The target was a PRC-barrel domain-containing protein from Sphingomonas.

Target sequence: MSFRTVMLLAAAATLSPSLGQAQETTSPTPAAVPKKGFALKDRDGKKIGTVDMVSASGVVTFIRDMRIYRVPLATVSTNGRTSTTSLSWAEIRN

Starting antibody Fv, with heavy (HC) and light (LC) chains each numbered sequentially: VH: DVQLQESGPGLVKPSQSLSLTCTVTGYSISSGDSWNWIRQFPGNELEWMGYIDDEGDTYYNPSLKSRISITRDTSKNQFFLQLNPVTTEDTATYYCARMSADDPDGHYWGQGTLVTVSA VL: DIKMTQSPSLMSASPGEKVTMTCSASSSVRLIYWYQQKPRSSPKPWIYLASKLLSGVPARFSGSGSGTSYSLTISSMEAEDAATYYCQQAGNGLSTFGAGTKLEIK

In silico complex, binder last:
């Protein structure tokens, strides 16, 4: 009687042992802020323009089609080089 | 490549309507950017007239707002200028243009068409 | 309305000279564009967002400025640079152009 085992190949794929420490909460990460040149998306994920500036009064301006638009900074979250407002384009363009 | 081409009558009488068509090839007018009308007077002064955006919303020069209409037909990939009524001061070369605020390769102008307003 | 004033209206330069022309706004502006126009041609986009060159624009061109004062510079004049240059402001639902600077080769 000869046997073969197939479980050994699955065990050899233990390249995921580092996943046991993926949860590492050492300190709060500084809030990401919008910067000039970041893509801005609306709440539906649609790119609506490019960030122009963040004012001291808490306004984010963005450029779309030869116009400057404004959203409150409080509505904007940023991940990498992309910012997202919780407003829709329909709400902003009026 | 993106191309814009103006067409329409070259001669219009005072008190009548000026109507121009911009035919766009190589890019859909509903896919992005602004679709503008600009004119250049015989003294070379340039005037921005207005645009229709990729969603169909219009923005006009306030000096023209009582006389201007910009519309589009997305199935033909065309947008239109209507200026009514016209006077001899509306004699100019009319350009259509694609403009983008943040994309250097999104800027294209047509060749222009001369419109003369004369009795 | 924002008035755009270009200066000088006419200038000449010899090959190799540095050329600088200005565009001044009656109030602060954020979106500035520059165009080159030669006789019998439409204006060509040249510089956008005050300082970014369009594709195919020679590296000897540069744009700078902020607020109410902007400039276009050619580091070393060439004969093909002879043209009229226009600035344009945008951003508040109204766009206006300057009257142009005509640049001639000596």
């Amino acid at each position: 009687m000869s046997f073969r085992t197939v479980m050994l190949l699955a065990a050899a794929a233990t390249l995921s042992p580092s996943l046991g420490q993926a949860q590492e909460t050492t300190s709060p990460t500084p809030a990401a802020v919008p910067k000039k040149g970041f893509a801005l998306k609306d709440r539906d994920g649609k790119k609506i323009g490019t960030v122009d500036m963040v004012s001291a009064s808490g306004v984010v301006t963005f450029i779309r089609d030869m116009r400057i638009y404004r959203v409150p900074l409080a509505t904007v979250s940023t991940n990498g080089r992309t910012s997202t407002t919780s407003l829709s384009w329909a709400e902003i363009r009026n | 490549d993106v191309q814009l081409q103006e067409s329409g009558p070259g001669l219009v009488k005072p008190s009548q309507s000026l109507s121009l068509t911009c035919t766009v090839t190589g890019y859909s007018i509903s896919s992005g950017d602004s679709w503008n009308w600009i004119r250049q007077f015989p003294g070379n002064e340039l005037e921005w007239m207005g645009y229709i955006d990729d969603e169909g919303d219009t923005y006009y020069n306030p000096s023209l707002k009582s006389r201007i209409s910009i519309t589009r037909d997305t199935s033909k990939n065309q947008f239109f200028l209507q200026l009514n009524p016209v006077t001899t001061e509306d004699t100019a070369t009319y350009y259509c243009a694609r403009m983008s605020a943040d994309d250097p390769d999104g800027h294209y102008w047509g060749q222009g068409t001369l419109v003369t307003v004369s009795a | 309305d924002i008035k755009m004033t270009q200066s000088p209206s006419l200038m000449s330069a010899s090959p190799g000279e540095k050329v600088t022309m200005t565009c001044s706004a009656s109030s602060s502006v954020r979106l500035i564009y520059w165009y080159q126009q030669k006789p019998r041609s439409s204006p060509k986009p040249w510089i956008y967002l005050a300082s970014k060159l369009l594709s195919g624009v020679p590296a000897r061109f540069s744009g700078s400025g902020s607020g109410t004062s902007y400039s276009l510079t050619i580091s070393s004049m060439e004969a093909e640079d002879a043209a009229t240059y226009y600035c344009q402001q945008a951003g508040n639902g109204l766009s206006t152009f300057g009257a142009g600077t005509k640049l001639e080769i000596k």

All structures and changes in binding described here were computed, and none was checked by experiment.

## Mutant 1: HC D33Y and LC A90M

HC D33 in CDR-H1 and LC A90 in CDR-L3 had no contacts to assign, because the starting antibody could not be placed reliably on the target. The mutant scored above it and became the reference, the design on which further mutations were built.

HC Y33 hydrogen-bonded through its backbone to target D65, while LC M90 rested against target M66. Removing an acid near D65 and adding a greasy partner for M66 could both have helped.

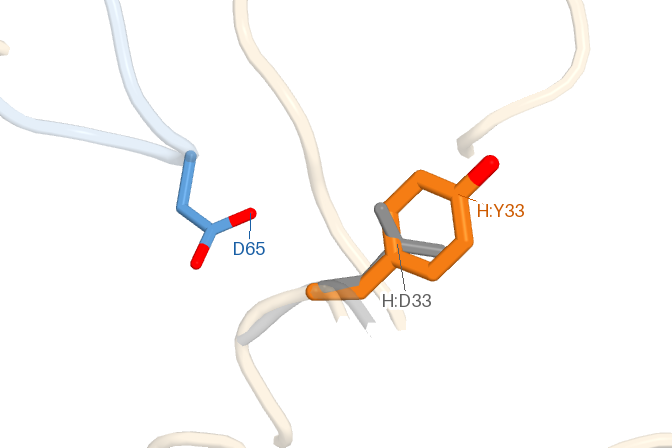
HC D33Y beside target D65, with the old side chain gray, the new one orange and the target blue. In every panel, a dashed line is a polar contact in that particular model; the text counts only contacts that most of the models share.

## Mutant 2: HC S34P

HC S34 lay against target M66. With proline there, predicted affinity was essentially unchanged, and the reference stayed. The ring reached target D65 as well as M66, apparently to little benefit.

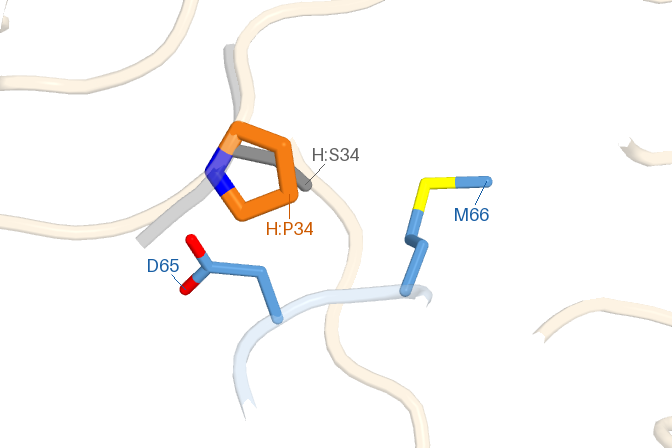
HC S34P with target D65 and M66.

## Mutant 3: HC Y33E and HC Y59R

HC Y33 made its backbone bond to target D65, and HC Y59 in CDR-H2 leaned on target R67. The modelled interface deteriorated, so both mutations were dropped.

The backbone bond survived, but HC E33 put a negative charge near D65 and HC R59 put a positive one near R67. Either repulsion could explain the loss.

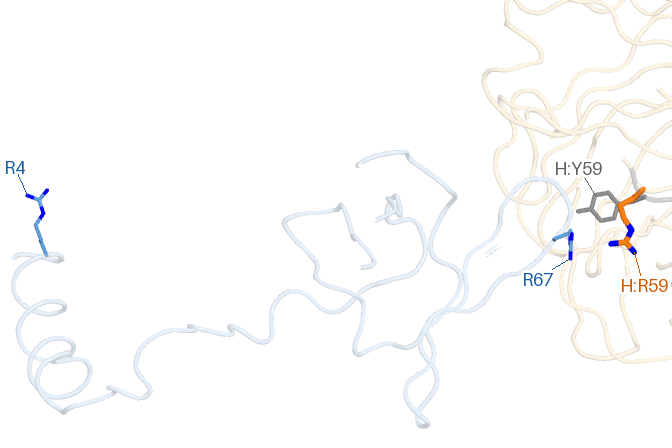
HC Y59R with target R4 and R67.

## Mutant 4: HC N36W and HC S100K

HC N36 grazed target M66, and HC S100 in CDR-H3 grazed target D65. This mutant scored far below the reference and could no longer be placed reliably. Lysine might seem a natural partner for D65, but both replacements were larger, and one or both may have crowded this target loop.

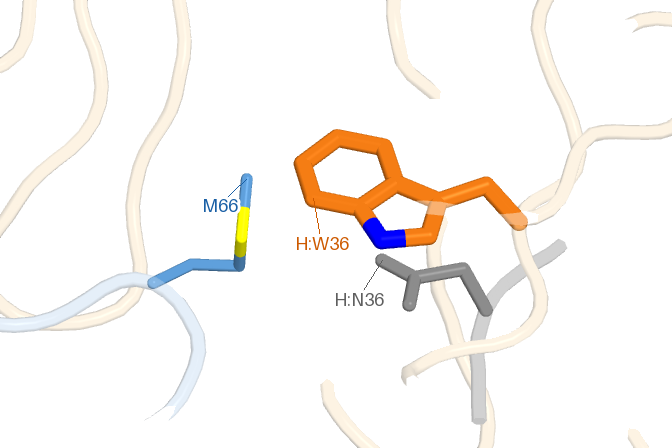
HC N36W with target M66.

## Mutant 5: HC Y51L and HC A101L

HC Y51 pressed against target M66, while HC A101 shared a main-chain hydrogen bond with target D65. Predicted affinity fell sharply, leaving no dependable pose to inspect. Leucine may have been a poor substitute for the flat ring at HC 51, or too bulky where the backbones met at HC 101.

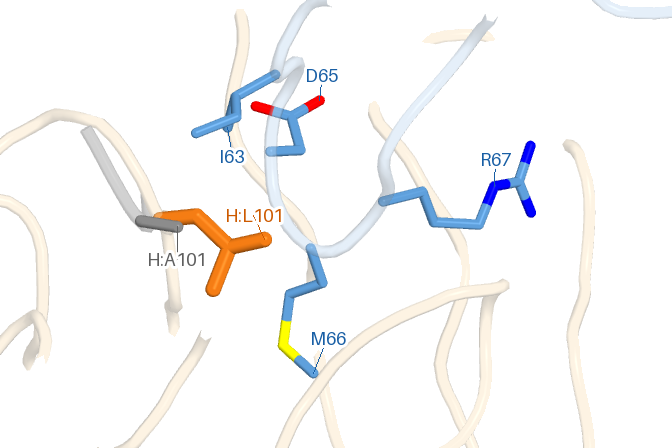
HC A101L with target I63, D65, M66 and R67.

## Mutant 6: HC S34P and HC Y59Q

HC S34 again started beside target M66, and HC Y59 against target R67. The modelled interface improved, and both mutations entered the reference.

HC P34 touched D65 and M66 as in mutant 2, while HC Q59 only brushed R67. Since proline alone had been neutral, the gain probably came from glutamine or from the pairing. A neutral polar residue may suit the neighborhood of R67, though the contacts did not explain the gain.

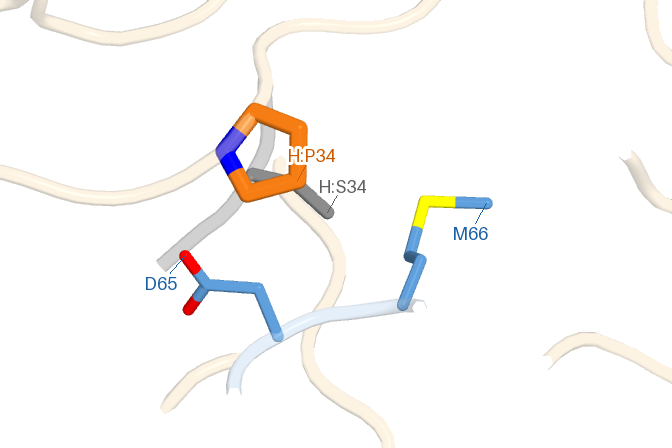
HC S34P with target D65 and M66.

## Mutant 7: HC P34A and LC N92P

HC P34 sat against target D65 and M66, and LC N92 lightly touched target M66 and R67. The mutant scored below the reference and was set aside.

HC A34 kept the same partners, while LC P92 just reached target I68. LC G91 lost its main-chain bonds to M66 and I68, and LC R30 lost contact with I68. A backbone bond from HC Y33 to D65 and a salt bridge from HC D54 to target R64 did not compensate. Proline may have distorted CDR-L3, although it was not tested alone.

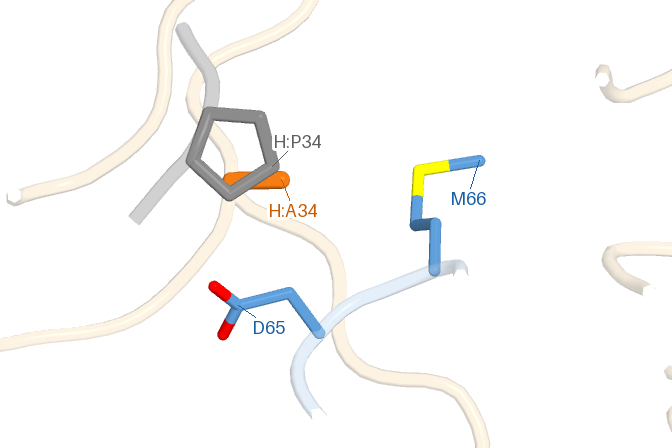
HC P34A with target D65 and M66.

## Mutant 8: LC G93Y

LC G93 skimmed target M66 and R67. Tyrosine left the modelled interface about level and was not kept. It barely reached R67, while HC N36 settled against M66. The position seemed to have room for a ring but little use for one.

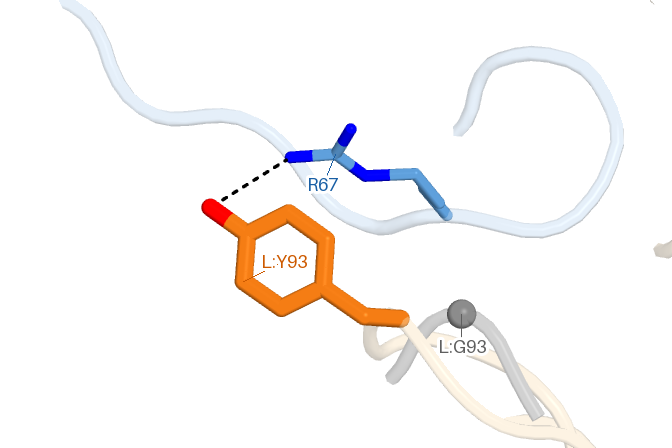
LC G93Y with target R67.

## Mutant 9: HC P34Y

HC P34 nestled against target D65 and M66. With tyrosine in its place, predicted affinity fell steeply, and proline stayed.

HC Y34 kept those contacts, added target R67 and hydrogen-bonded to target Y69. LC R30 gained target M53, while HC W48 lost M66. The extra contacts did not account for the result; perhaps the large ring strained a spot better suited to small residues.

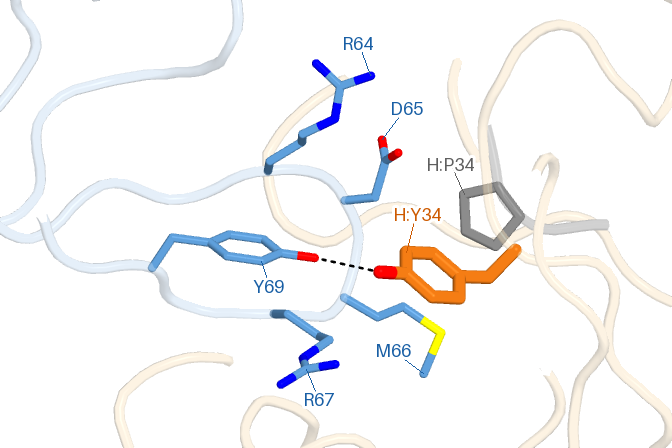
HC P34Y with target R64, D65, M66, R67 and Y69.

## Mutant 10: HC Q59M and LC G91W

HC Q59 brushed target R67, and LC G91 was hydrogen-bonded to the backbone of target M66 and I68. The mutant scored below the reference, which was retained.

HC M59 touched R67 just as lightly. LC W91, however, lost the backbone bonds, and HC M99 came away from M66. Lacking a side chain, glycine probably allowed a closeness or backbone shape that tryptophan could not.

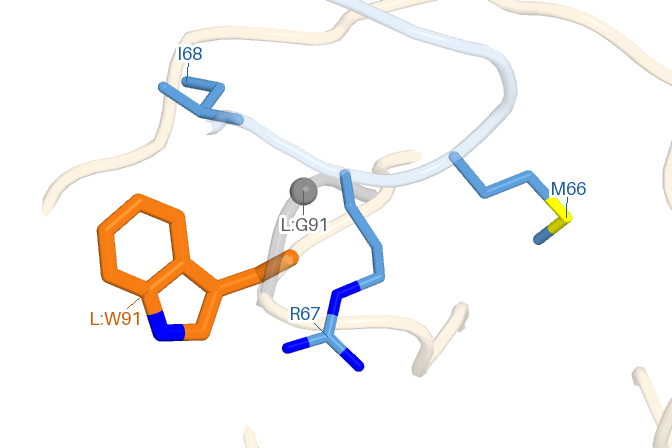
LC G91W with target M66, R67 and I68.

## Mutant 11: LC R30Y and LC N92I

LC R30 in CDR-L1 formed a salt bridge with target D52 and lay along target I68, though near the like charge of target K36. LC N92 grazed target M66 and R67. The modelled interface deteriorated badly, and no reliable pose remained. Tyrosine could not replace the salt bridge, and the branched isoleucine may also have disturbed CDR-L3.

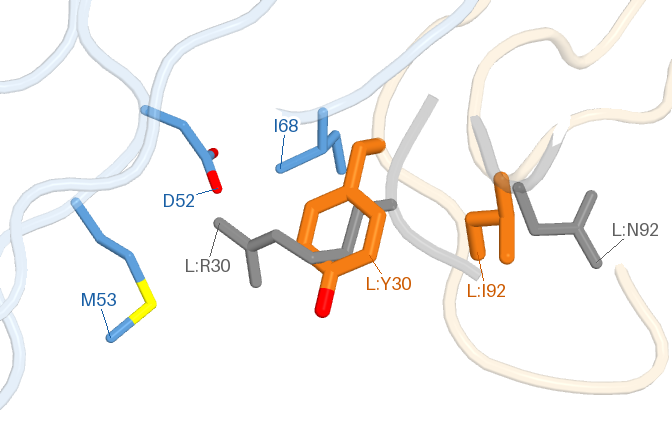
LC R30Y and LC N92I with target D52, M53 and I68.

## Mutant 12: HC H107N

HC H107 in CDR-H3 had no lasting contact with the target. Predicted affinity rose, making this mutant the reference.

Asparagine made no lasting contact either, and HC W48 lost its hold on target M66. The contacts left the gain unexplained, though an indirect effect on loop shape was possible.

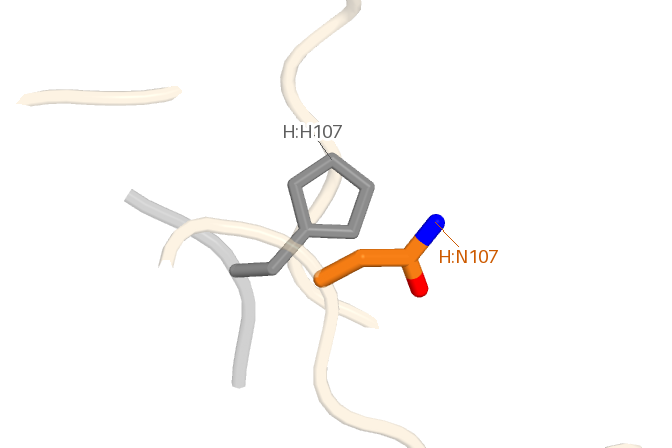
HC H107N, with no target residue close enough to draw.

## Mutant 13: HC P34R and HC A101Y

HC P34 touched target D65 and M66, and HC A101 bonded to the D65 backbone. The mutant scored far below the reference, with no trustworthy pose. Both positions had now fared poorly whenever enlarged to a bulky residue, suggesting that space around D65 was tight, even for an opposite charge.

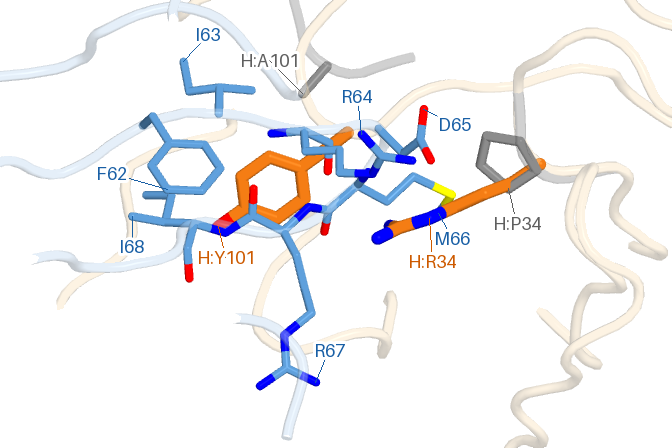
HC A101Y and HC P34R laid onto the earlier design's pose, with target F62 through I68.

## Mutant 14: LC G91I and LC N92Y

LC G91 held the backbone of target M66 and I68, and LC N92 made glancing contact with M66 and R67. Predicted affinity fell by a wide margin, so neither mutation was kept.

LC I91 lost the backbone bonds, while LC Y92 gained no new partner. The heavy chain also shifted: HC E55 met target R93, and HC D54 left target D65 as HC D102 moved in, bonding to its backbone but bringing a like charge close. As in mutant 10, losing glycine was a likely culprit.

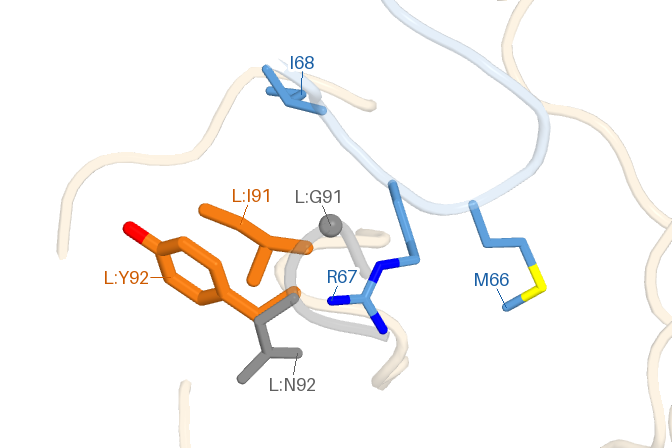
LC G91I and LC N92Y with target M66, R67 and I68.

## Mutant 15: LC S95Y

LC S95 only just reached target M66. The modelled interface deteriorated with tyrosine, and serine stayed.

LC Y95 lay against M66 and R67, and HC N36 closed on M66. But LC G91 lost its bond to target I68, and LC R30 sat near target K36. The added packing seems to have cost more in backbone pairing and repulsion than it returned.

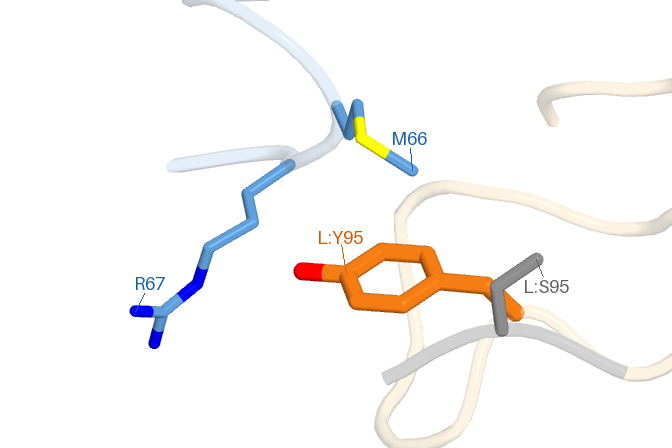
LC S95Y with target M66 and R67, the old binder laid onto the new pose.

## Mutant 16: HC D54A and HC D102N

HC D54 in CDR-H2 sat near the like-charged target D65. HC D102 hydrogen-bonded to target T50 and rested on target I63. The mutant scored above the reference and replaced it.

HC A54 made no persistent contact, and HC N102 kept I63 but lost T50. Meanwhile, HC E55 gained a salt bridge to target R64. Shedding negative charge near D65 plausibly helped, though the two mutations were not separated.

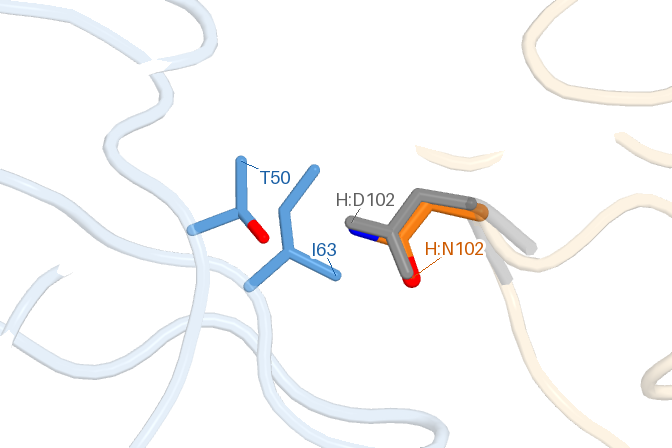
HC D102N with target T50 and I63.

## The final design

Mutant 16 was the best overall and scored far above the start, with a moderately confident predicted interface. It carried HC D33Y, S34P, D54A, Y59Q, D102N and H107N, plus LC A90M.

Final sequence: VH: DVQLQESGPGLVKPSQSLSLTCTVTGYSISSGYPWNWIRQFPGNELEWMGYIDAEGDTQYNPSLKSRISITRDTSKNQFFLQLNPVTTEDTATYYCARMSANDPDGNYWGQGTLVTVSA VL: DIKMTQSPSLMSASPGEKVTMTCSASSSVRLIYWYQQKPRSSPKPWIYLASKLLSGVPARFSGSGSGTSYSLTISSMEAEDAATYYCQQMGNGLSTFGAGTKLEIK

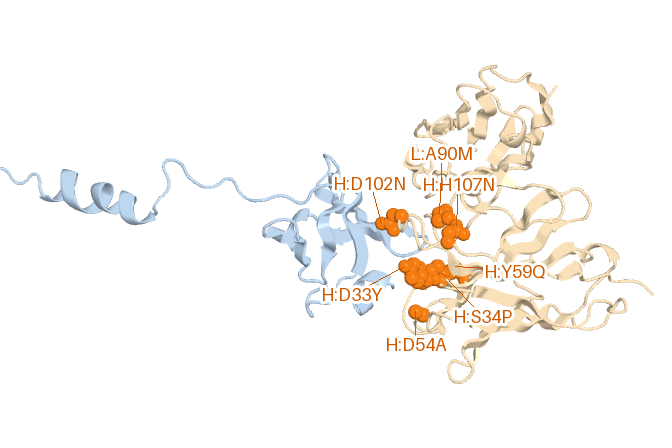
The final complex, with the target pale blue, the binder pale orange and side chains that differ from the start as orange spheres.

## What the target wanted

The predictions favored a binder wrapped around the target's D65–M66 loop and its flanking strands. M66 was surrounded by the mostly nonpolar or aromatic side chains of HC P34, Y51 and M99 and LC M90, along with HC N36. Backbone bonds ran from HC A101 to D65 and from LC G91 to M66 and I68, with alanine and glycine apparently small enough to allow that close approach.

Further out, the models favored opposite charges: LC R30 with target D52, HC E55 with target R64, and HC D57 with target R93. LC R30 and L31 and HC N102 covered the hydrophobic patch of target M53, I63 and I68.

The predictions argued against crowding acids near target D65, adding a positive charge near target R67, or placing bulky residues at HC 34, HC 101 and LC 91. Preserving the backbone pairing appeared to matter more than adding large side chains for extra contact.